# Fitting a nanobody to an HD domain-containing protein

How does a binder grip a surface where charged side chains lie among oily and aromatic ones? It must cover the nonpolar patches while finding partners for the polar groups it buries. This site, on an HD domain-containing protein from Actinomycetes, poses that problem to a nanobody.

Target sequence: MGELVVWAREAAEQMLADALPVRWRHVQAVAEKAGTVAGLVPDGDAELLIAAAWLHDIGYAADLAVTGLHALDGGRWLRDVGQSMRLASLVAHHSCATFEAAERGLAEVLNSEFEQEESITADALWYSDMTTGPDGRSMDVQARLAEVDQRYGPDHLVTRFWVRARPTLFAAIARVEAVRQPM

Starting nanobody: QVQLVESGGGLVQAGGSLRLSCAASGRIFSISDMGWFRQAPGKEREFVAAIELIRGNTYYADSVKGRFTISRDNAKNTVYLQMNSLKPEDTAVYYCAADLSRFGYIDDPDAVDYWGQGTQVTVSS

A model of the two together, with the target as the first chain:
Amino acid sequence: MGELVVWAREAAEQMLADALPVRWRHVQAVAEKAGTVAGLVPDGDAELLIAAAWLHDIGYAADLAVTGLHALDGGRWLRDVGQSMRLASLVAHHSCATFEAAERGLAEVLNSEFEQEESITADALWYSDMTTGPDGRSMDVQARLAEVDQRYGPDHLVTRFWVRARPTLFAAIARVEAVRQPM
Amino acid sequence: QVQLVESGGGLVQAGGSLRLSCAASGRIFSISDMGWFRQAPGKEREFVAAIELIRGNTYYADSVKGRFTISRDNAKNTVYLQMNSLKPEDTAVYYCAADLSRFGYIDDPDAVDYWGQGTQVTVSS
């Protein structure tokens, strides 16, 4: 386990494990899944991917929460403690954070401070996060949303994030799945 | 950190009404929704109602639609559950919850980041 991943795991544990045990369970499972797909990313990116997975929800920690948008708050903290801008940017933009930022009036700030990369590394991070439930179990997000719609009908809870982010998020998931298990 | 404090529980006769309140304090600017779950003795905690804090959209379990209304007072950081036409099967501990829809789930108590301590509602026949 590389020095960056050890640091990322310890930072996430320090900030989340006691105060936000649901987030801590989720983060551990996301980091584990990132490990299972790390072979899909370019040489040299595997450690970055796994570290970003450990850190992606760190902005929920009370000491780091400034704007209330956890992706931006986490990215800013990583920049401020001297981590690479690429790591900070992967965290700041994880799982279509731009759409949540728009709902909060923070999209211009997020995009001006952190560049969103288009890469299999970013896709792998989004895949790892979005296919992992809050209890740490693997989930098919598309099947889960279809089940909720069928169970509750057209008036069920659908956040503006999910409606707007779904095509982009599922495209990233599909790209990872196509590379991981070509059939 | 967010703290949730419920109030307004009690004993009521069938057909009656109660209004529950949940006051949020702490880092409340970071939460995106609030809602209610309930747990009857020997049963799992189940979803009752939720409200999005920015858009104000509301969601209800089928068992309470038309009888319960969730609302929010933004100035007080408080959500309310107005429970009308109460039935004995509504008897439960009612728990306030925050950030219950972050993963696209509204009915999974394992997805909830913040819980209140619960308030007892008892509906007698």

All structures and binding changes here are computed predictions, not experimental observations. Numbering is sequential along each chain, with no antibody scheme. Replacements are always in the binder, mainly in its loops CDR1, CDR2 and CDR3. Each trial is compared with the working design, the best so far.

## 1. What do Tyr59 to Lys, Gly104 to Arg and Ile106 to Met do?

Tyr59 in CDR2 rests against target His156 and Leu157. In CDR3, Gly104 grazes target Trp162 and Ile106 grazes Tyr152.

The variant is a much poorer predicted binder and is dropped. It has no reliable pose to inspect, but two added positive charges may suit this arginine-rich site badly.

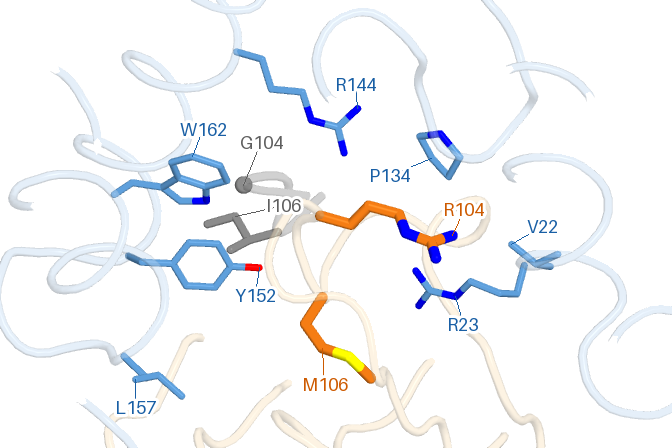
Gly104 to Arg and Ile106 to Met near target Arg144, Tyr152 and Trp162, with old side chains gray, new ones orange and target residues blue. These views use one predicted model apiece and draw its polar contacts as dashes; the discussion ignores those that don't recur across predictions.

## 2. How do Phe103 to Leu and Ile106 to Thr fare?

In CDR3, Phe103 lies against target Arg23, His26 and Pro134, while Ile106 just reaches Tyr152.

Together they are predicted to impair binding, and neither is kept. The pose is uncertain. Both reduce nonpolar surface, but their effects cannot be separated.

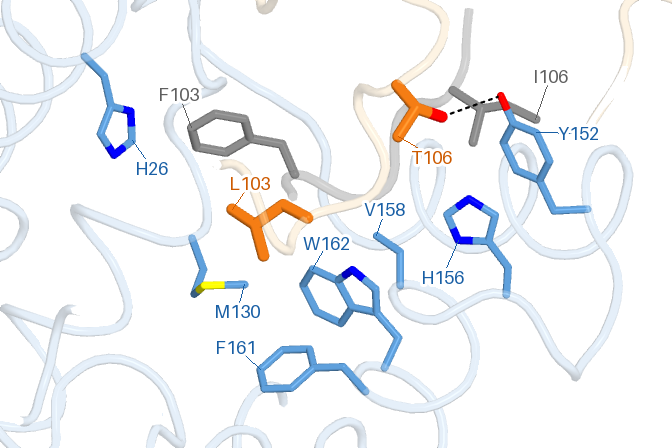
Phe103 to Leu and Ile106 to Thr, with target Met130, Tyr152 and Trp162.

## 3. What about Phe103 to Tyr, Ile106 to Asp and Asp113 to Met?

Phe103 and Ile106 have the contacts just described. Asp113, also in CDR3, forms a salt bridge with target Arg23.

A large predicted loss rules the set out. No dependable pose emerges, though methionine cannot keep that bridge, and aspartate puts a charge where a hydrocarbon was.

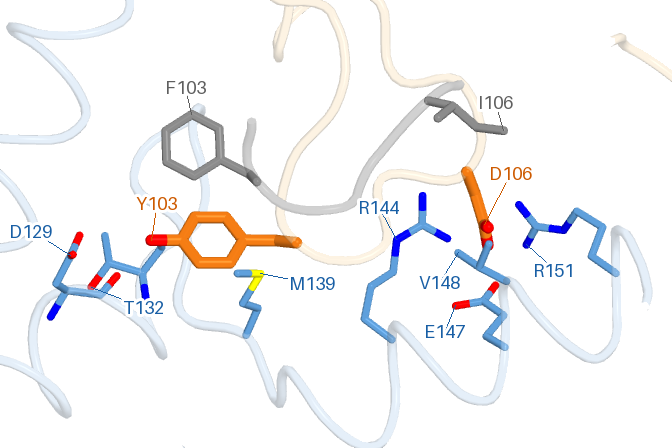
Phe103 to Tyr and Ile106 to Asp, laid onto the earlier pose near target Met139, Arg144 and Arg151.

## 4. What follows from Tyr105 to Gly?

The ring of Tyr105 in CDR3 leans on target Arg144.

The variant is predicted to bind more weakly, so tyrosine stays. Its placement is unclear, but this lone replacement suggests that the ring supplies useful contact or steadies the loop.

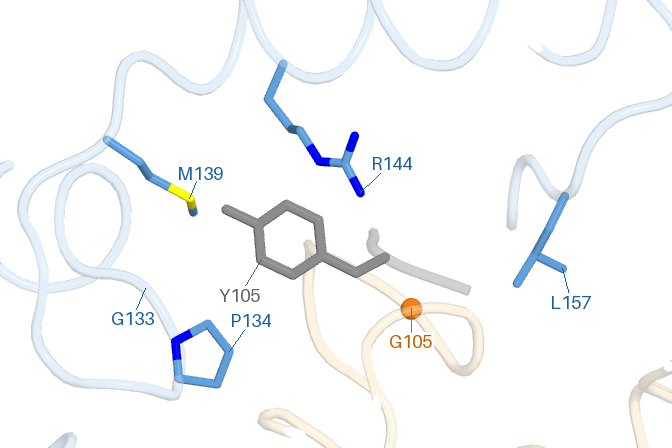
Tyr105 to Gly, laid onto the earlier pose near target Pro134 and Arg144.

## 5. How do Asp107 to Glu and Asp110 to Met compare?

In CDR3, Asp107 pairs with target Arg151 and hydrogen-bonds to Tyr152. Asp110 sits near the like charge of target Asp135.

Predicted binding is essentially unchanged, and the working design stands. Glu107 keeps the salt bridge and lies against Tyr152 without the hydrogen bond. Met110 removes the repulsion but only skims the target, while binder Gly104 gains a backbone bond to Arg144. Small gains and losses may cancel.

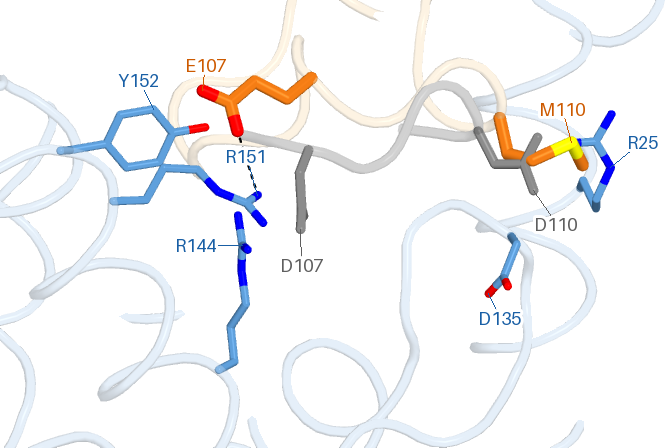
Asp107 to Glu and Asp110 to Met, with target Asp135, Arg151 and Tyr152.

## 6. What comes of Arg55 to Asp and Tyr105 to His?

Arg55 in CDR2 touches target Arg160 despite their like charges. Tyr105 rests on target Arg144.

The pair gives a poorer predicted binder, with no trustworthy pose, and is discarded. Losing tyrosine may again be costly, so the charge reversal cannot be judged separately.

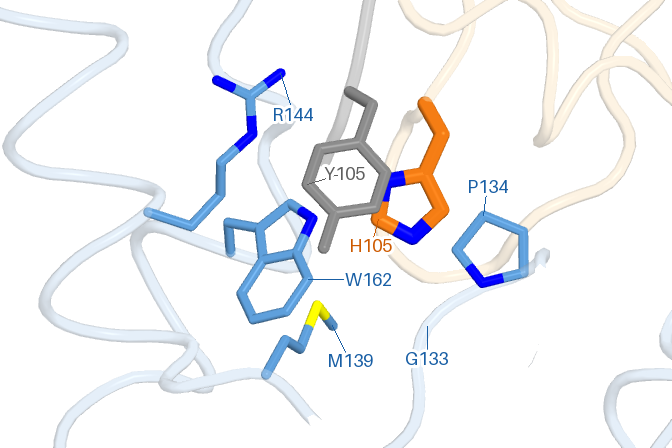
Tyr105 to His, laid onto the earlier pose near target Pro134 and Arg144.

## 7. What does Tyr59 to Met do?

Tyr59 in CDR2 contacts target His156 and Leu157.

This replacement is predicted to improve binding and enters the working design. Met59 settles against target Arg151 and Tyr152, while binder Asn57 reaches Asp155 and His156. Binder Ser30 meets target Tyr60, though Phe29 loses some contact. A flexible, uncharged chain probably lets CDR2 seat better. The lysine of trial 1 is flexible too, but would bring positive charge toward Arg151.

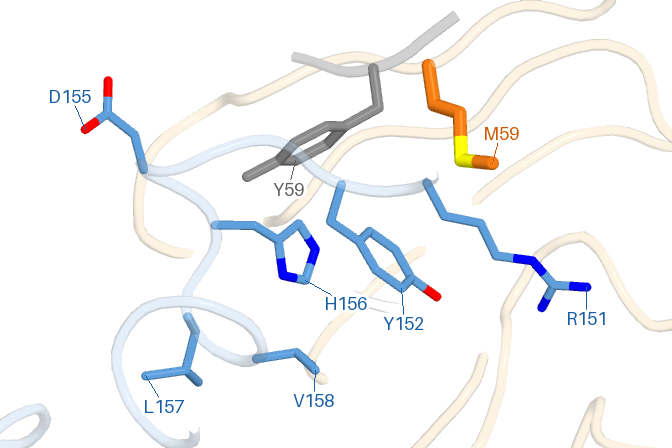
Tyr59 to Met, with target Arg151, Tyr152, His156 and Leu157.

## 8. How do Ser32 to Asn and Phe103 to Leu fare?

Ser32 in CDR1 has no steady partner. In the current model, Phe103 lies among target Met130, Phe161 and Trp162, its backbone bonded to Arg144.

The predicted gain is large, and both are carried forward. Asn32 hydrogen-bonds to target Arg104. Leu103 keeps the backbone bond and fits against Met130, Met139 and Trp162, while binder Arg102 gains contacts with His70, Ser95 and Trp162.

Longer polar reach and a more compact pocket residue may both help. Leu103 also appeared in the losing trial 2, so its companions and background seem to matter.

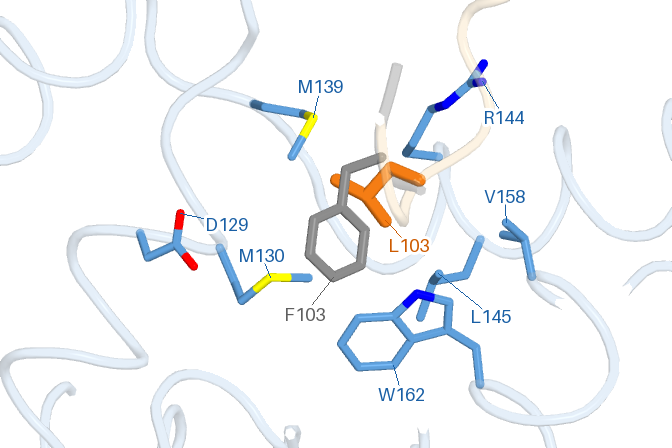
Phe103 to Leu, with target Met130, Met139, Arg144 and Trp162.

## 9. What about Ser30 to Asn and Arg55 to Gln?

Ser30 in CDR1 touches target Tyr60. Arg55, still beside target Arg160, now forms a salt bridge with Glu103.

The variant is predicted to bind far more weakly and is set aside. Asn30 bonds to the backbone of target Gly59, and Gln55 to Arg160. However, the salt bridge disappears, as does binder Glu52's bond to Leu157. These losses plausibly outweigh the new bonds.

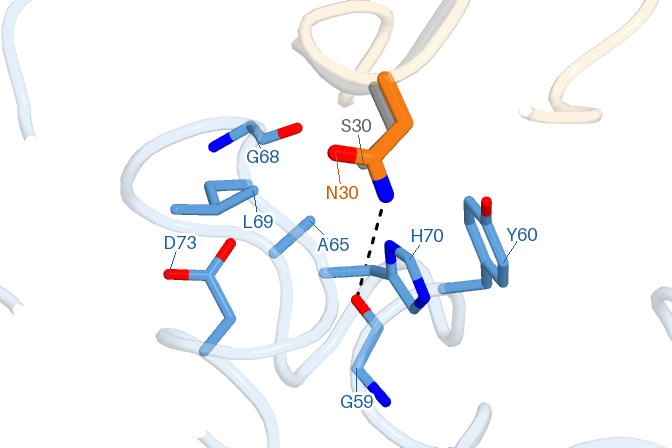
Ser30 to Asn, with target Gly59, Tyr60 and Gly68.

## 10. What follows from Asn32 to Thr and Arg102 to His?

Asn32 bonds to target Arg104. Arg102 in CDR3 pairs with target Glu100, touches His70 and Phe161, and bonds to the backbones of His94 and Ser95.

The pair is predicted to impair binding severely and is dropped. Thr32 finds no steady partner, His102 bonds instead to target Arg23 and Tyr60, and the pose shifts. Histidine probably lacks the reach and charge to sustain arginine's network, though Thr32 may share the cost.

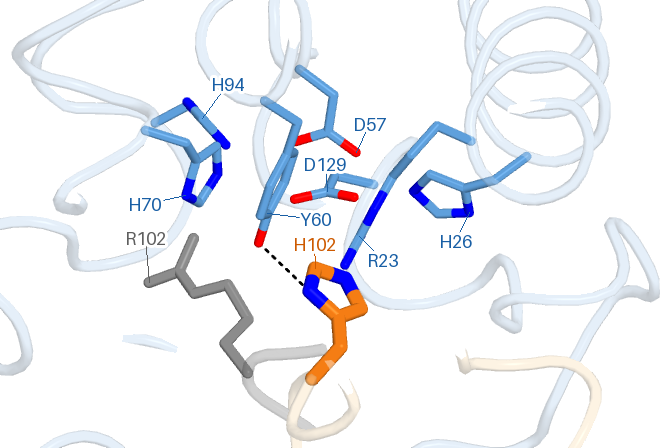
Arg102 to His, with target Arg23, Tyr60, His70 and His94.

## 11. What do Asp33 to Ser, Asp99 to Thr and Asp107 to Thr do?

Asp33 in CDR1 hydrogen-bonds to target His156. In CDR3, Asp99 brushes target Arg23 and Asp107 pairs with Arg151.

The result is a large predicted loss, and the aspartates stay. The pose is unresolved, but removing three negative charges likely weakens attraction to this basic surface.

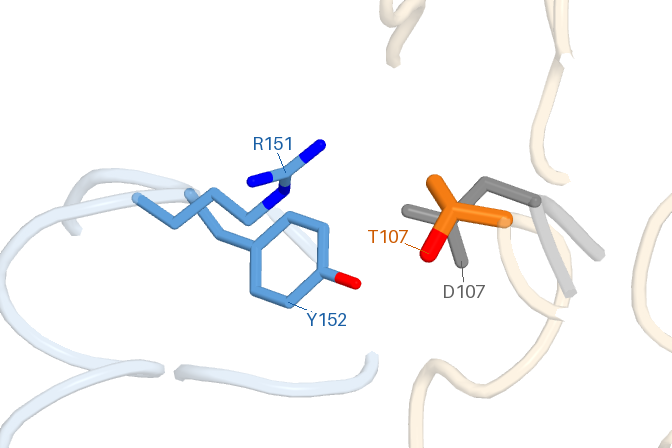
Asp107 to Thr, with target Arg151 and Tyr152.

## 12. How do Asp33 to Leu, Glu52 to Asp and Leu103 to Phe compare?

Asp33 bonds to target His156. Glu52 in CDR2 touches that histidine and bonds to the Leu157 backbone. Leu103 occupies the pocket by target Met130.

This much poorer predicted binder is not kept. Leu33 and Asp52 still touch His156, but both hydrogen bonds vanish. Phe103 reaches target Leu145 and Val148, while binder Gly104 loses its bond to Arg144. Added nonpolar contact apparently fails to repay the lost bonds.

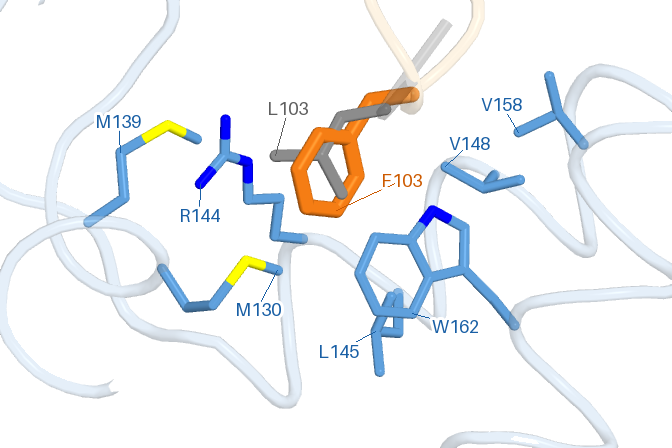
Leu103 to Phe, with target Met130, Leu145, Val148 and Trp162.

## 13. What comes of Asn32 to Glu, Glu52 to His and Asn57 to His?

Asn32 bonds to target Arg104. In CDR2, Glu52 and Asn57 bond to the backbones of target Leu157 and Asp155, respectively.

Predicted binding is far weaker, so the working design remains. Glu32 gains a salt bridge with Arg104 but approaches the like charge of target Glu100. His57 bonds to both backbones, yet His52 makes no hydrogen bond and binder Asp33 loses its bond to His156. Repulsion and crowding may both contribute.

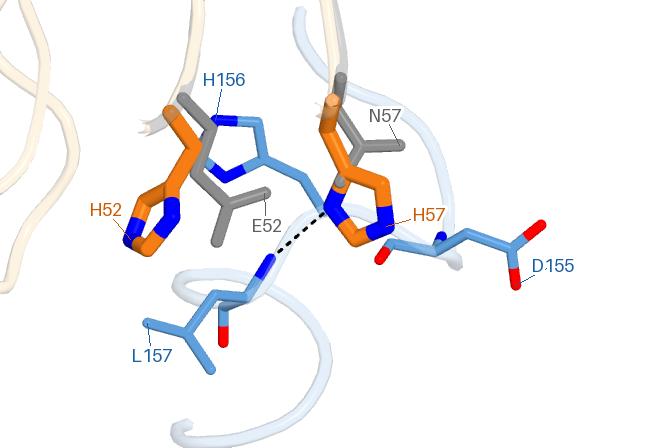
Asn57 to His and Glu52 to His, with target Asp155, His156 and Leu157.

## 14. What about Phe29 to Pro, Ser30 to His and Ile54 to Leu?

In CDR1, Phe29 touches target Val66 and Ser30 touches Tyr60. Ile54 in CDR2 grazes target Arg104 and Leu157.

The variant is a better predicted binder and becomes the working design. Pro29 covers target Ala65 and Val66, and His30 covers Ala62 and Ala65, although binder Arg27 leaves Ala62. Leu54 has no steady contact. Proline may stiffen CDR1 over this small nonpolar patch, but no replacement can be credited alone.

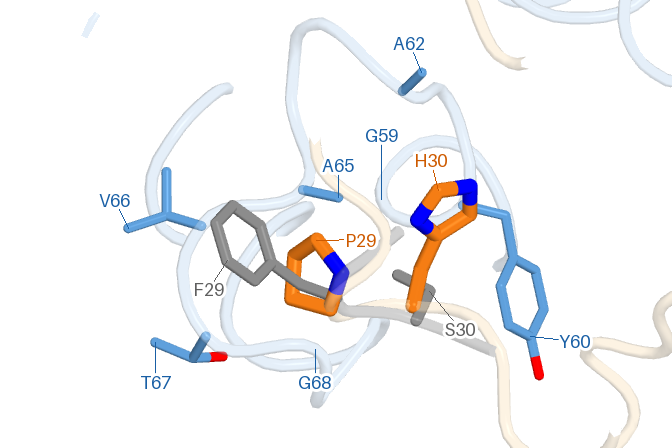
Phe29 to Pro and Ser30 to His, with target Ala62, Ala65 and Val66.

## 15. What do His30 to Ser, Glu52 to His and Arg55 to Trp do?

His30 covers target Ala62 and Ala65. Glu52 bonds to the target's Leu157 backbone, and Arg55 pairs with Glu103.

They bring a large predicted loss and are discarded. Ser30 bonds to target Gly68 and Arg104, His52 has no steady partner, and Trp55 offers Glu103 a hydrogen bond without a charge. Binder Gly104 and Tyr105 lose backbone bonds to Tyr152, suggesting that the disturbance spreads to CDR3.

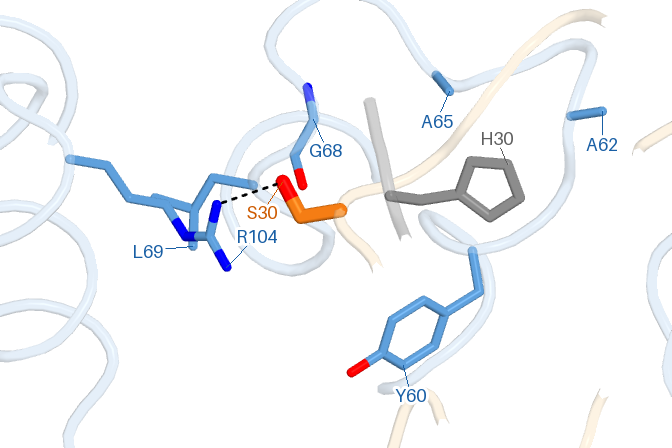
His30 to Ser, with target Ala62, Ala65, Gly68 and Arg104.

## 16. How do Glu52 to His, Arg55 to Val and Leu100 to Met fare?

Glu52 and Arg55 hold target Leu157 and Glu103 as before. Leu100 in CDR3 lies against target Leu20 and Tyr60.

The set is predicted to impair binding sharply and is dropped. Met100 preserves leucine's contacts, but His52 lacks the hydrogen bond and Val55 scarcely reaches the target. Two CDR3 backbone bonds to Tyr152 also go. The CDR2 replacements are the likelier cause.

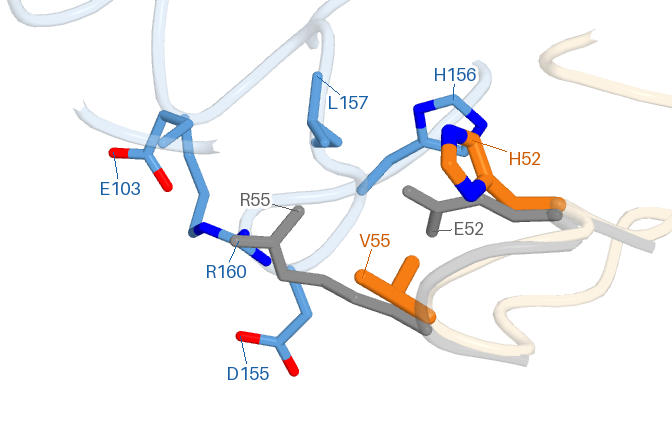
Arg55 to Val and Glu52 to His, with target Glu103, Leu157 and Arg160.

## 17. What follows from Arg55 to Asn and Ser101 to Arg?

Arg55 pairs with target Glu103. Ser101 in CDR3 lightly contacts target Arg23, Tyr60 and Val158.

The variant is predicted to bind much more weakly and is not kept. Asn55 gives up the salt bridge, while Arg101 presses against target Pro134 and the like-charged Arg23. Lost attraction and added repulsion probably combine.

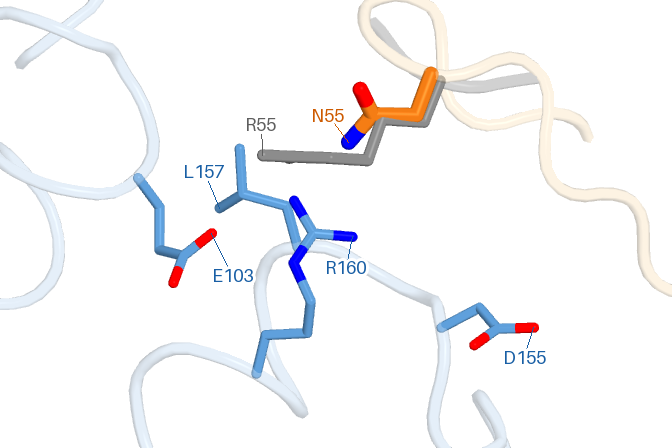
Arg55 to Asn, with target Glu103, Leu157 and Arg160.

## What this target wants from a binder

The best design comes from trial 14 and carries Phe29 to Pro, Ser30 to His, Ser32 to Asn, Ile54 to Leu, Tyr59 to Met and Phe103 to Leu. It is a far better predicted binder than the start, with a confidently modelled interface.

Final nanobody: QVQLVESGGGLVQAGGSLRLSCAASGRIPHINDMGWFRQAPGKEREFVAAIELLRGNTMYADSVKGRFTISRDNAKNTVYLQMNSLKPEDTAVYYCAADLSRLGYIDDPDAVDYWGQGTQVTVSS

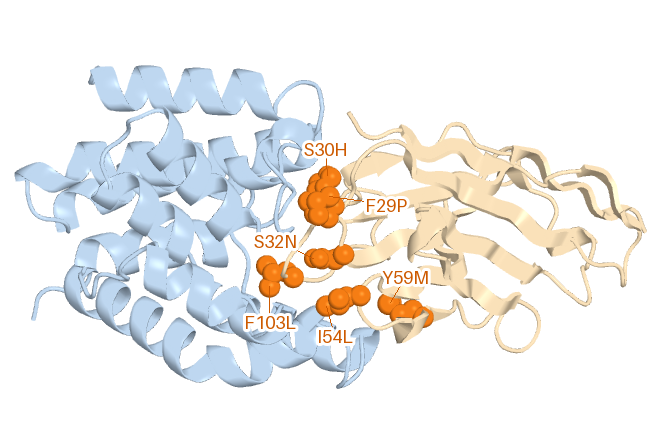
The final complex, with the target pale blue, the binder pale orange and side chains that differ from the start as orange spheres.

In CDR3, the predictions favor the long, positive Arg102 reaching target Glu100, a compact hydrophobe at 103 against Met130, Met139 and Trp162, and Tyr105 against Arg144. Binder positions 104 to 106 supply backbone bonds to target Tyr152. Acids at 107 and 113 meet target Arg151 and Arg23, with glutamate apparently tolerated at 107.

In CDR2, they favor flexible, uncharged Met59, backbone-binding Glu52 and Asn57, and Arg55 paired with target Glu103. In CDR1, they favor Pro29 and His30 over the target's alanine and valine patch, neutral Asn32 at Arg104, and Asp33 at His156.

The predictions argue against shortening the side chains that make polar links, stripping acids, or adding a charge beside a like one with no compensating partner. Only the preferences at 59 and 105 are tested singly, so the others remain inferences from grouped replacements and modelled contacts.